User: The target is 7,8-dihydroneopterin aldolase from Leptonema illini, and the binder is an 87-residue minibinder.

Target: MADRILIRDLRLRCLIGIHPEERETAQELRIHLTLFTDIRKAAASDFIGDAVDYQKVTEHILDFTETSSRLLLETLIEDMARMILVNFSAVEALQLRVEKPAALPLARFAGIEIERSRADFGI

Starting design: SYLERVRAFGQIVMRFAQENVDEYIRQVKALSSPGDRQALLREWIKRVRKYAEEEAKKRGADETLVELAVMYAVRYLKKKAKKALAQ

This is the structural model for those sequences.
């Protein structure tokens, strides 16, 4: 059973949505990520090079949201999952939820949550 | 493999960023306002994306490769500008 690294309520701004105003102004996204990996090597060595560096994971997500021009939340979350797995080879699988708080006037958020493994992307 | 394709296409777009990084740094240093620097970054993201999309058409690279390549090239530009401003 894989260990879990948790990143909860990461708040970043990103262009997302099909409406004209959404193409011009970045919106807040709230991101919840669970990385499935084995932490025992890092635990034994106490060396950051043996760990999945969650600060670097966060930096990659920031770079992703900063450069994204995607329209659909479905496309954004799928590509974000792929990006993480491509860049962090020790991550076997992940759970990823992206919330768009401004999407619905009567709801706290609209969002998508996925689970993906490396096999899902052929990597 | 897919990872080899990511690396190979990424290098193409990275070379473009490397060839233009001095111009980006010069433009960043000419600005004092964080807002102006953010606007400049947005313009450079568009420029890098345009290049990546043109190269992708020639090579049959998919949109995911384009998006990853743009992300890494822009990350490189930001890192170099941050270092240059710290000196």
């Amino acid at each position: 059973m894989a260990d879990r690294i948790l990143i909860r309520d990461l708040r970043l701004r990103c262009l997302i949505g099909i409406h004209p105003e959404e193409r011009e102004t970045a919106q807040e996204l709230r991101i919840h990520l669970t990385l499935f990996t084995d932490i025992r090597k890092a635990a034994a060595s106490d060396f950051i090079g043996d760990a999945v560096d969650y600060q670097k994971v966060t930096e990659h997500i920031l770079d992703f949201t900063e450069t994204s021009s995607r329209l659909l939340l479905e496309t954004l979350i799928e590509d974000m999952a792929r990006m993480i797995l491509v860049n962090f080879s020790a991550v076997e699988a992940l759970q990823l939820r992206v919330e768009k708080p401004a999407a619905l006037p009567l709801a706290r958020f609209a969002g998508i949550e996925i689970e993906r493994s490396r096999a899902d992307f052929g990597i | 493999s897919y990872l080899e394709r990511v690396r190979a296409f990424g290098q193409i777009v990275m070379r473009f960023a490397q060839e233009n990084v001095d111009e980006y740094i010069r433009q960043v240093k000419a600005l004092s306002s964080p807002g102006d620097r953010q606007a400049l970054l947005r313009e450079w993201i568009k420029r890098v994306r345009k290049y990546a999309e043109e190269e992708a058409k020639k090579r049959g690279a998919d949109e995911t490769l384009v998006e990853l390549a743009v992300m890494y090239a822009v990350r490189y530009l930001k890192k170099k500008a941050k270092k240059a401003l710290a000196q």

How does the binder sit?

Expert: Its third helix lies along a mostly helical patch of the target, meeting Phe64 and Met83 amid charged residues such as Asp63, Glu66 and Arg70. Its first helix reaches the target's Arg82 and Val86, and its second reaches Thr67. Every structure and binding effect here is computed, so however believable, none is a measurement.

User: Each swap goes into the binder's baseline, the best design so far. What does E67Y do, given Glu67's salt bridge to the target's Arg70?

Expert: The prediction is about level, so the baseline stays. Tyr67 touches the target's Phe64 and Asp79 and hydrogen-bonds to Arg82 and the Asp79 backbone. These contacts may just offset losing the salt bridge and the binder's Tyr2 and Thr64 links to Arg82.

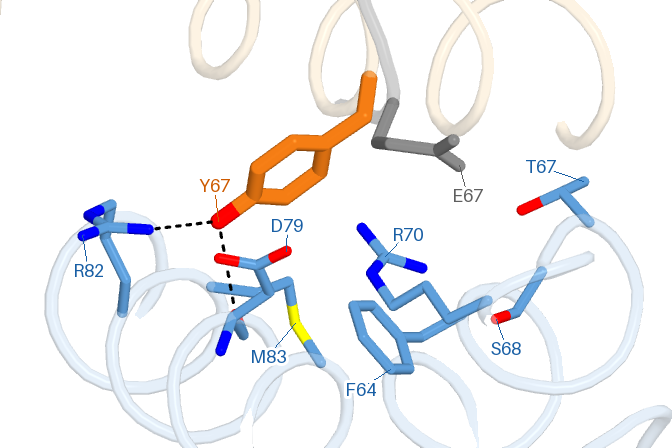
E67Y near the target's Phe64, Arg70, Asp79 and Arg82, with the old side chain gray, the new one orange and target residues blue. Each close-up shows one of several predicted models, with close polar atoms joined by dashes; the text goes by what most predictions agree on, which may be fewer bonds.

User: Ile45 rests against the target's Thr67. What about I45H?

Expert: That is a large predicted loss, with no reliable placement of the binder. A polar ring may be a poor substitute for a branched hydrocarbon against threonine's methyl group.

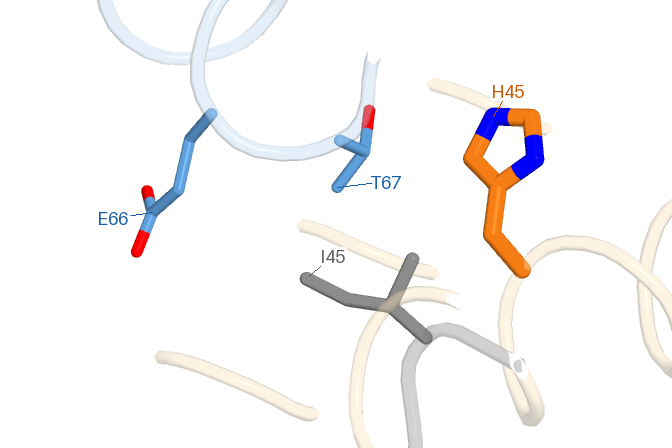
I45H beside the target's Glu66 and Thr67.

User: And Y2R, where Tyr2 leans on the target's Arg82?

Expert: It ranks about the same and is not kept. Arg2 finds no lasting partner, and the binder's Leu3 and Thr64 lose their contacts while its Arg75 gains one with the target's His60. Tyr2's contact seems dispensable.

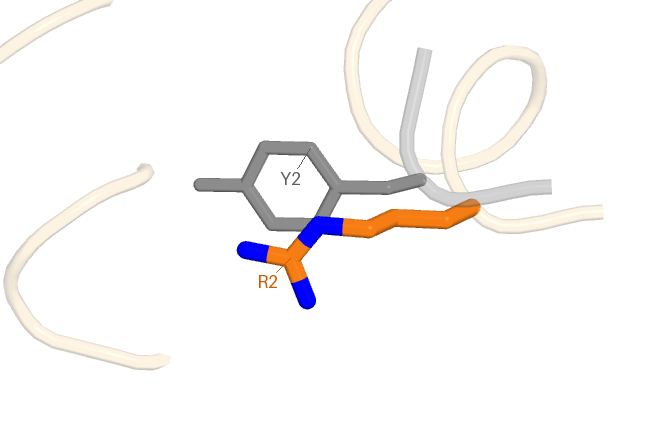
Y2R, with the old binder overlaid on the new pose and no target residue near enough to draw.

User: Leu3 touches the target's Val86. How does L3M fare?

Expert: It comes out ahead in the prediction and becomes the baseline. Met3 still touches Val86, while the binder's Thr64 loses its hydrogen bond to Arg82. Flexible methionine might fit more comfortably, but the contacts don't explain the gain.

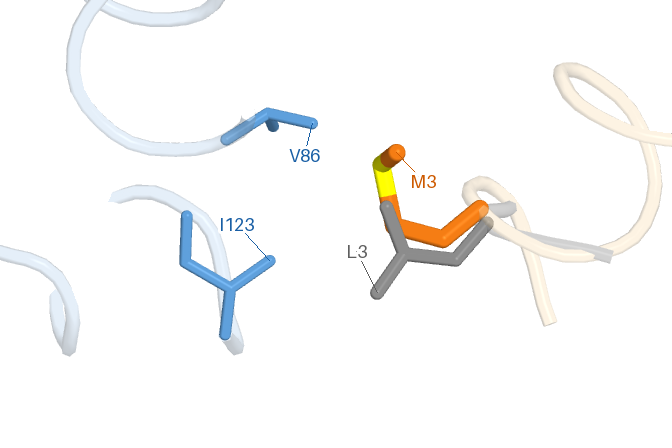
L3M near the target's Val86 and Ile123, with the old binder overlaid on the new pose.

User: Lys78 forms salt bridges with the target's Asp63 and Glu66. What happens with K78E?

Expert: The design ranks far lower, and its pose is uncertain. Putting an acid beside those acids probably turns attraction into repulsion.

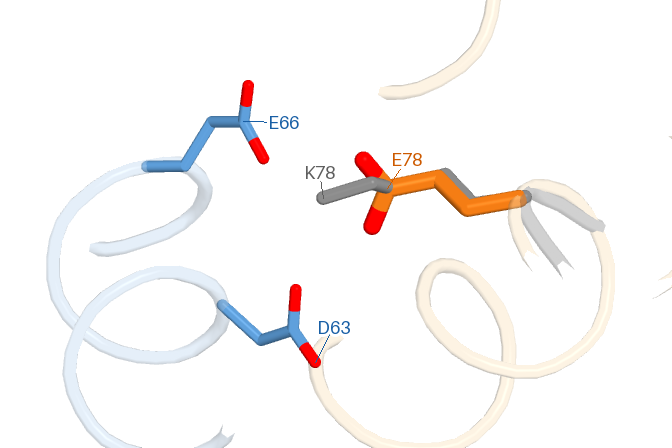
K78E by the target's Asp63 and Glu66, with the variant overlaid on the earlier pose.

User: In this baseline, Glu67 pairs with the target's Arg70 and hydrogen-bonds to Ser69. What about E67D?

Expert: A predicted loss. Asp67 keeps the salt bridge, but both it and the binder's Arg49 lose their bonds to Ser69. The shorter acid also sits near the target's Asp79, which likely repels it.

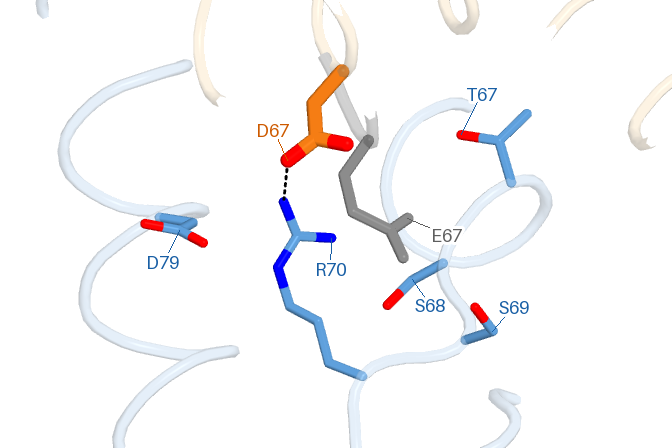
E67D among the target's Ser69, Arg70 and Asp79.

User: E67K+L68I changes that same glutamate along with Leu68, which only grazes the target's Arg70. How does it do?

Expert: It falls far behind in the prediction, without a dependable pose. Lysine facing Arg70 is a plausible cause, though the swaps can't be separated.

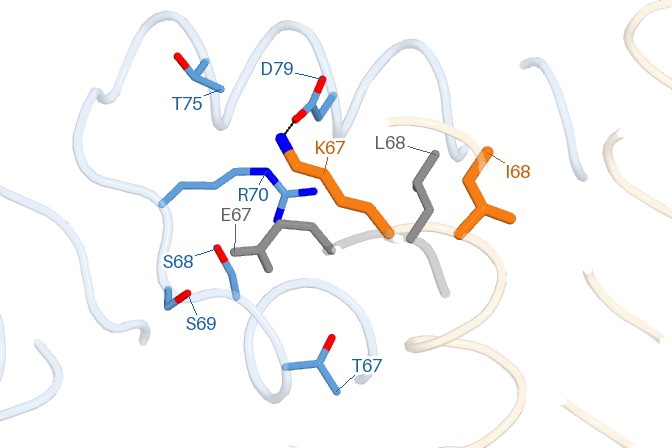
E67K+L68I near the target's Ser69, Arg70 and Asp79.

User: What about Y2D+Y72F? Tyr2 touches the target's Arg82, and Tyr72 contacts and hydrogen-bonds to Asn87.

Expert: The predicted loss is large, and the binder's position is unclear. Phenylalanine lacks the hydroxyl for that bond, but an acid at position 2 could also be responsible.

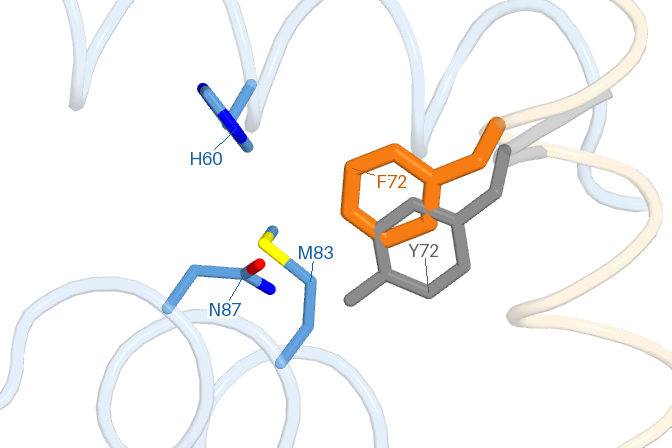
Y72F with the target's His60, Met83 and Asn87.

User: Met71 nestles among the target's His60, Asp63, Phe64 and Met83. How does M71F rank?

Expert: Much lower, with no trustworthy pose. A rigid ring may be too bulky for a space that methionine can bend into.

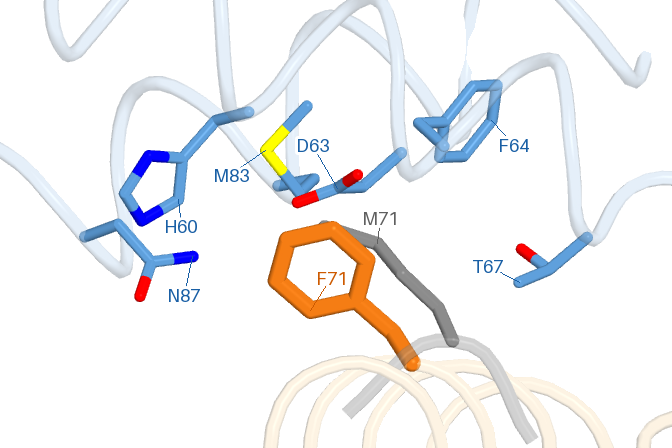
M71F amid the target's His60, Asp63, Phe64 and Met83.

User: And L68F, replacing the leucine that brushes the target's Arg70?

Expert: This is a predicted gain, and it joins Met3 in the baseline. Phe68 lies against the target's Asp79 and Arg82. Its broad face probably covers surface that leucine leaves unused, and aromatic rings sit well against arginine.

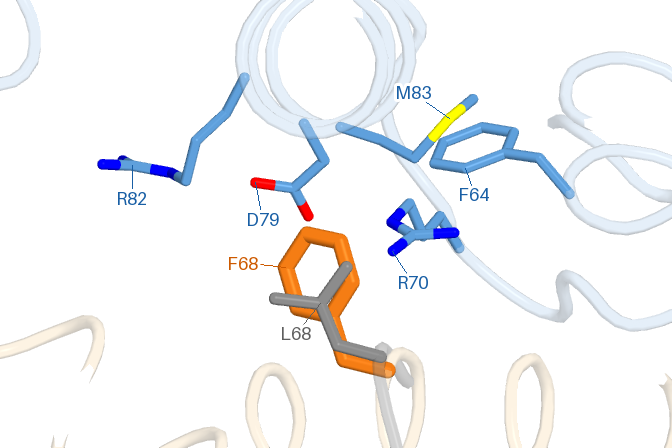
L68F near the target's Arg70, Asp79 and Arg82.

User: With Phe68 present, Met71 has the same neighbors. What does M71F do here?

Expert: It again comes out far behind in the prediction, with no settled pose. The ring seems to fit poorly on either background.

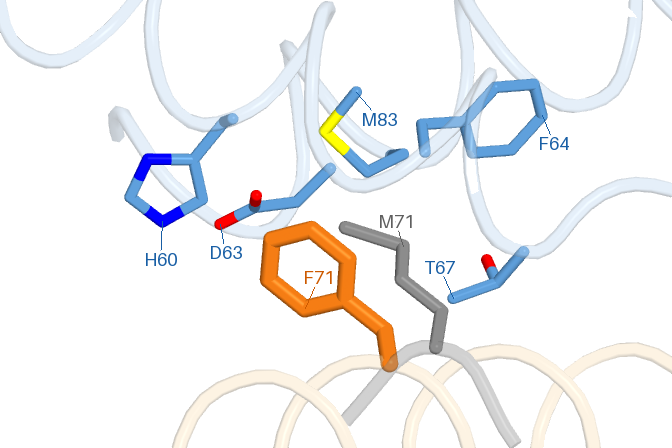
M71F beside the target's His60, Asp63, Phe64 and Met83.

User: What about E67K+F68Y? Glu67 holds the target's Ser69 and Arg70, while Phe68 covers Asp79 and Arg82.

Expert: The pair ranks far lower. Tyr68 keeps the ring's contacts and adds hydrogen bonds to Arg82 and the Asp79 backbone, but Lys67 puts positive charge beside Arg70. The binder's Tyr2, Gln38 and Arg49 also lose contacts. Repulsion would fit both Lys67 designs, although neither isolates it.

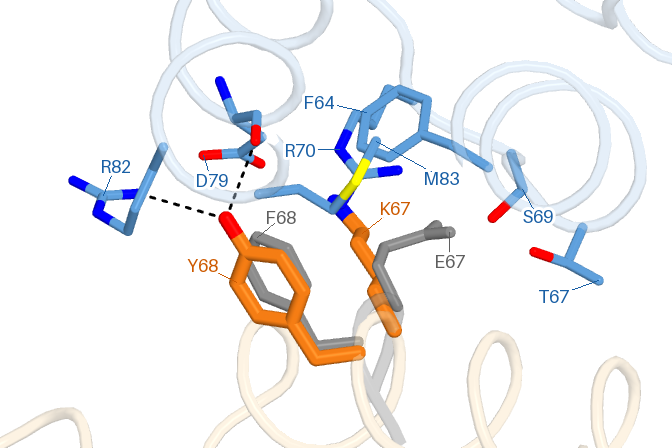
E67K+F68Y by the target's Ser69, Arg70, Asp79 and Arg82.

User: Tyr2 still meets the target's Arg82, and Arg75 touches His60 and forms a salt bridge with Asp63. How does Y2F+R75Q fare?

Expert: It brings a large predicted loss and cannot be placed reliably. Glutamine can't form the salt bridge, but either swap, or their combination, might be the cause.

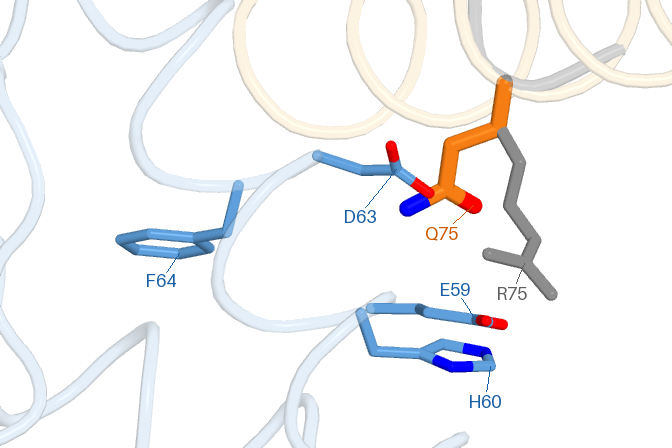
R75Q near the target's His60 and Asp63, with the variant overlaid on the earlier pose.

User: What if that arginine alone changes, as R75S?

Expert: The ranking is essentially unchanged, and the baseline stands. Ser75 hydrogen-bonds to the target's Asp63, while the binder's Gln38 loses its bond to Glu66. So the salt bridge at 75 appears optional.

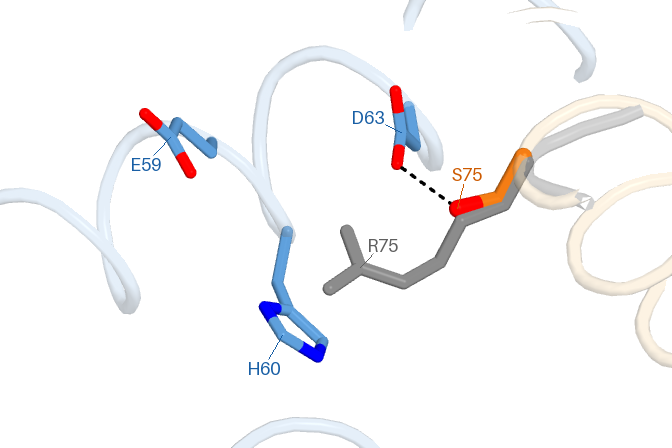
R75S with the target's Glu59, His60 and Asp63.

User: And R75Y, at the same spot over His60 and Asp63?

Expert: Tyrosine comes out far behind in the prediction. It hardly reaches the target's Asp63, which the binder's Met71 also stops touching. Since serine is tolerated, awkward bulk is a likelier cause than lost charge.

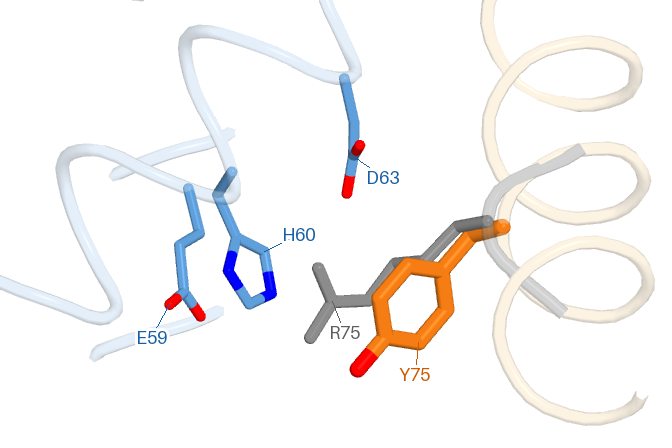
R75Y with the target's Glu59, His60 and Asp63.

User: Arg49 hydrogen-bonds to the target's Ser69 and the Thr67 backbone. What does R49A do?

Expert: It ranks much lower, leaving the pose in doubt. Alanine can make neither side-chain bond, so the second helix probably loses an anchor.

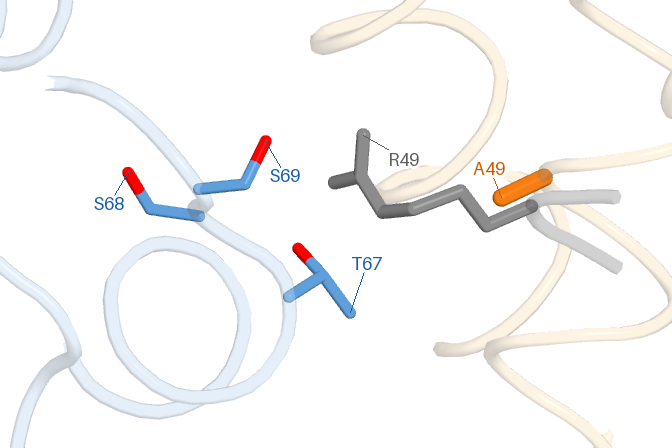
R49A beside the target's Thr67, Ser68 and Ser69.

User: How about K78A, at the lysine bridging the target's Asp63 and Glu66?

Expert: The prediction shows a large loss and no clear pose. Alanine adds no repulsion, which suggests that the lysine's salt bridges matter in themselves.

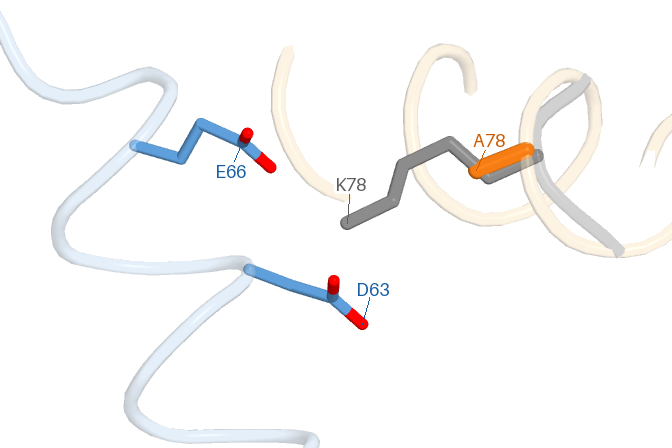
K78A by the target's Asp63 and Glu66, with the variant overlaid on the earlier pose.

User: What about M71L+R75M? Both old residues touch the target's His60 and Asp63, and Met71 also meets Phe64 and Met83.

Expert: Together they rank higher and enter the baseline. Leu71 sits against Asp63 and Phe64, and Met75 against His60 and Asp63. The salt bridge at 75 goes, as does the bond from the binder's Gln38 to Glu66. Nonpolar side chains without rings may fit this patch more snugly, but neither swap can be credited alone.

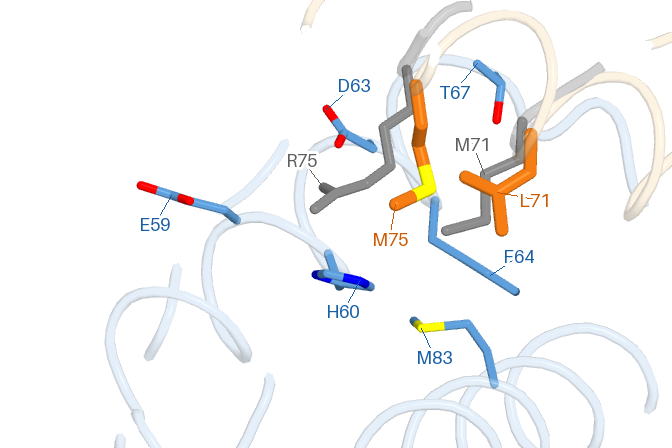
M71L+R75M among the target's His60, Asp63, Phe64 and Met83.

User: Arg49 still bonds to the target's Thr67 backbone and Ser69. What happens with R49Y?

Expert: It is a large predicted loss. Tyr49 keeps the backbone bond but misses Ser69. As with alanine, the result suggests that this loop suits arginine's reach and multiple hydrogen-bond donors.

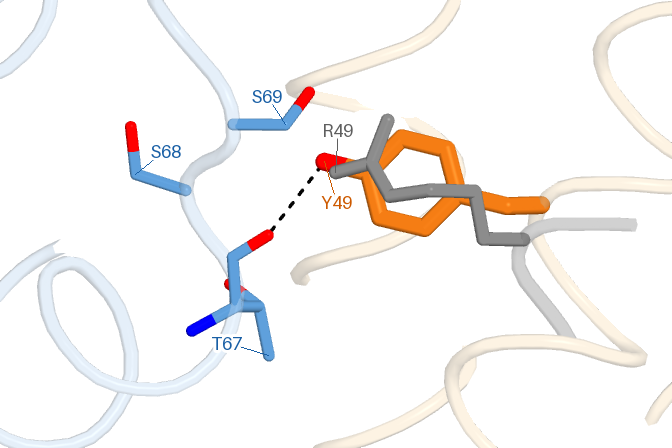
R49Y beside the target's Thr67, Ser68 and Ser69.

User: Which design is best overall?

Expert: The one carrying L3M+L68F+M71L+R75M, which ranks far above the start and has a confidently predicted interface.

Final design: SYMERVRAFGQIVMRFAQENVDEYIRQVKALSSPGDRQALLREWIKRVRKYAEEEAKKRGADETLVEFAVLYAVMYLKKKAKKALAQ

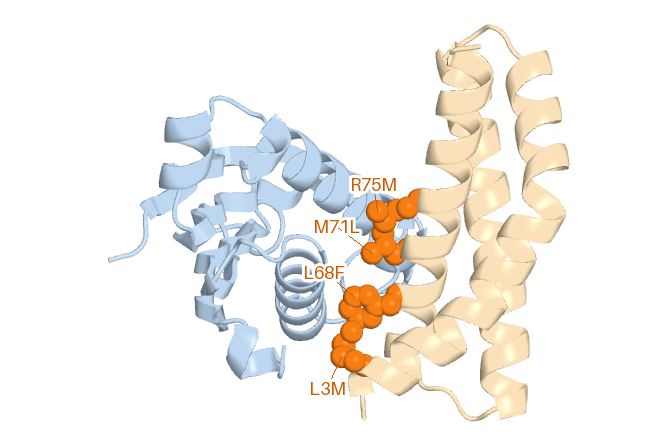
The final complex, with the target pale blue, the binder pale orange and the side chains changed from the start as orange spheres.

User: So what does this target want from a binder?

Expert: The predictions favor a nonpolar center held by polar anchors. The anchors are the binder's Lys78 against the target's Asp63 and Glu66, Arg49 at Thr67 and Ser69, and Glu67 at Ser69 and Arg70, though tyrosine at 67 ranks level in the starting design.

Between and beside them, the predictions favor the binder's Ile45 on the target's Thr67, Phe68 over Asp79 and Arg82, and Leu71 with Met75 across His60, Asp63 and Phe64. The binder's Val74 on Thr67 and Tyr72 on Asn87 persist, but neither is tested alone. Methionine is preferred to leucine at 3, although it makes no steady contact in the final model.

The swaps to avoid are phenylalanine at 71, tyrosine at 75, histidine at 45, a shorter acid or probably a positive charge at 67, and any that remove the anchors at 49 and 78.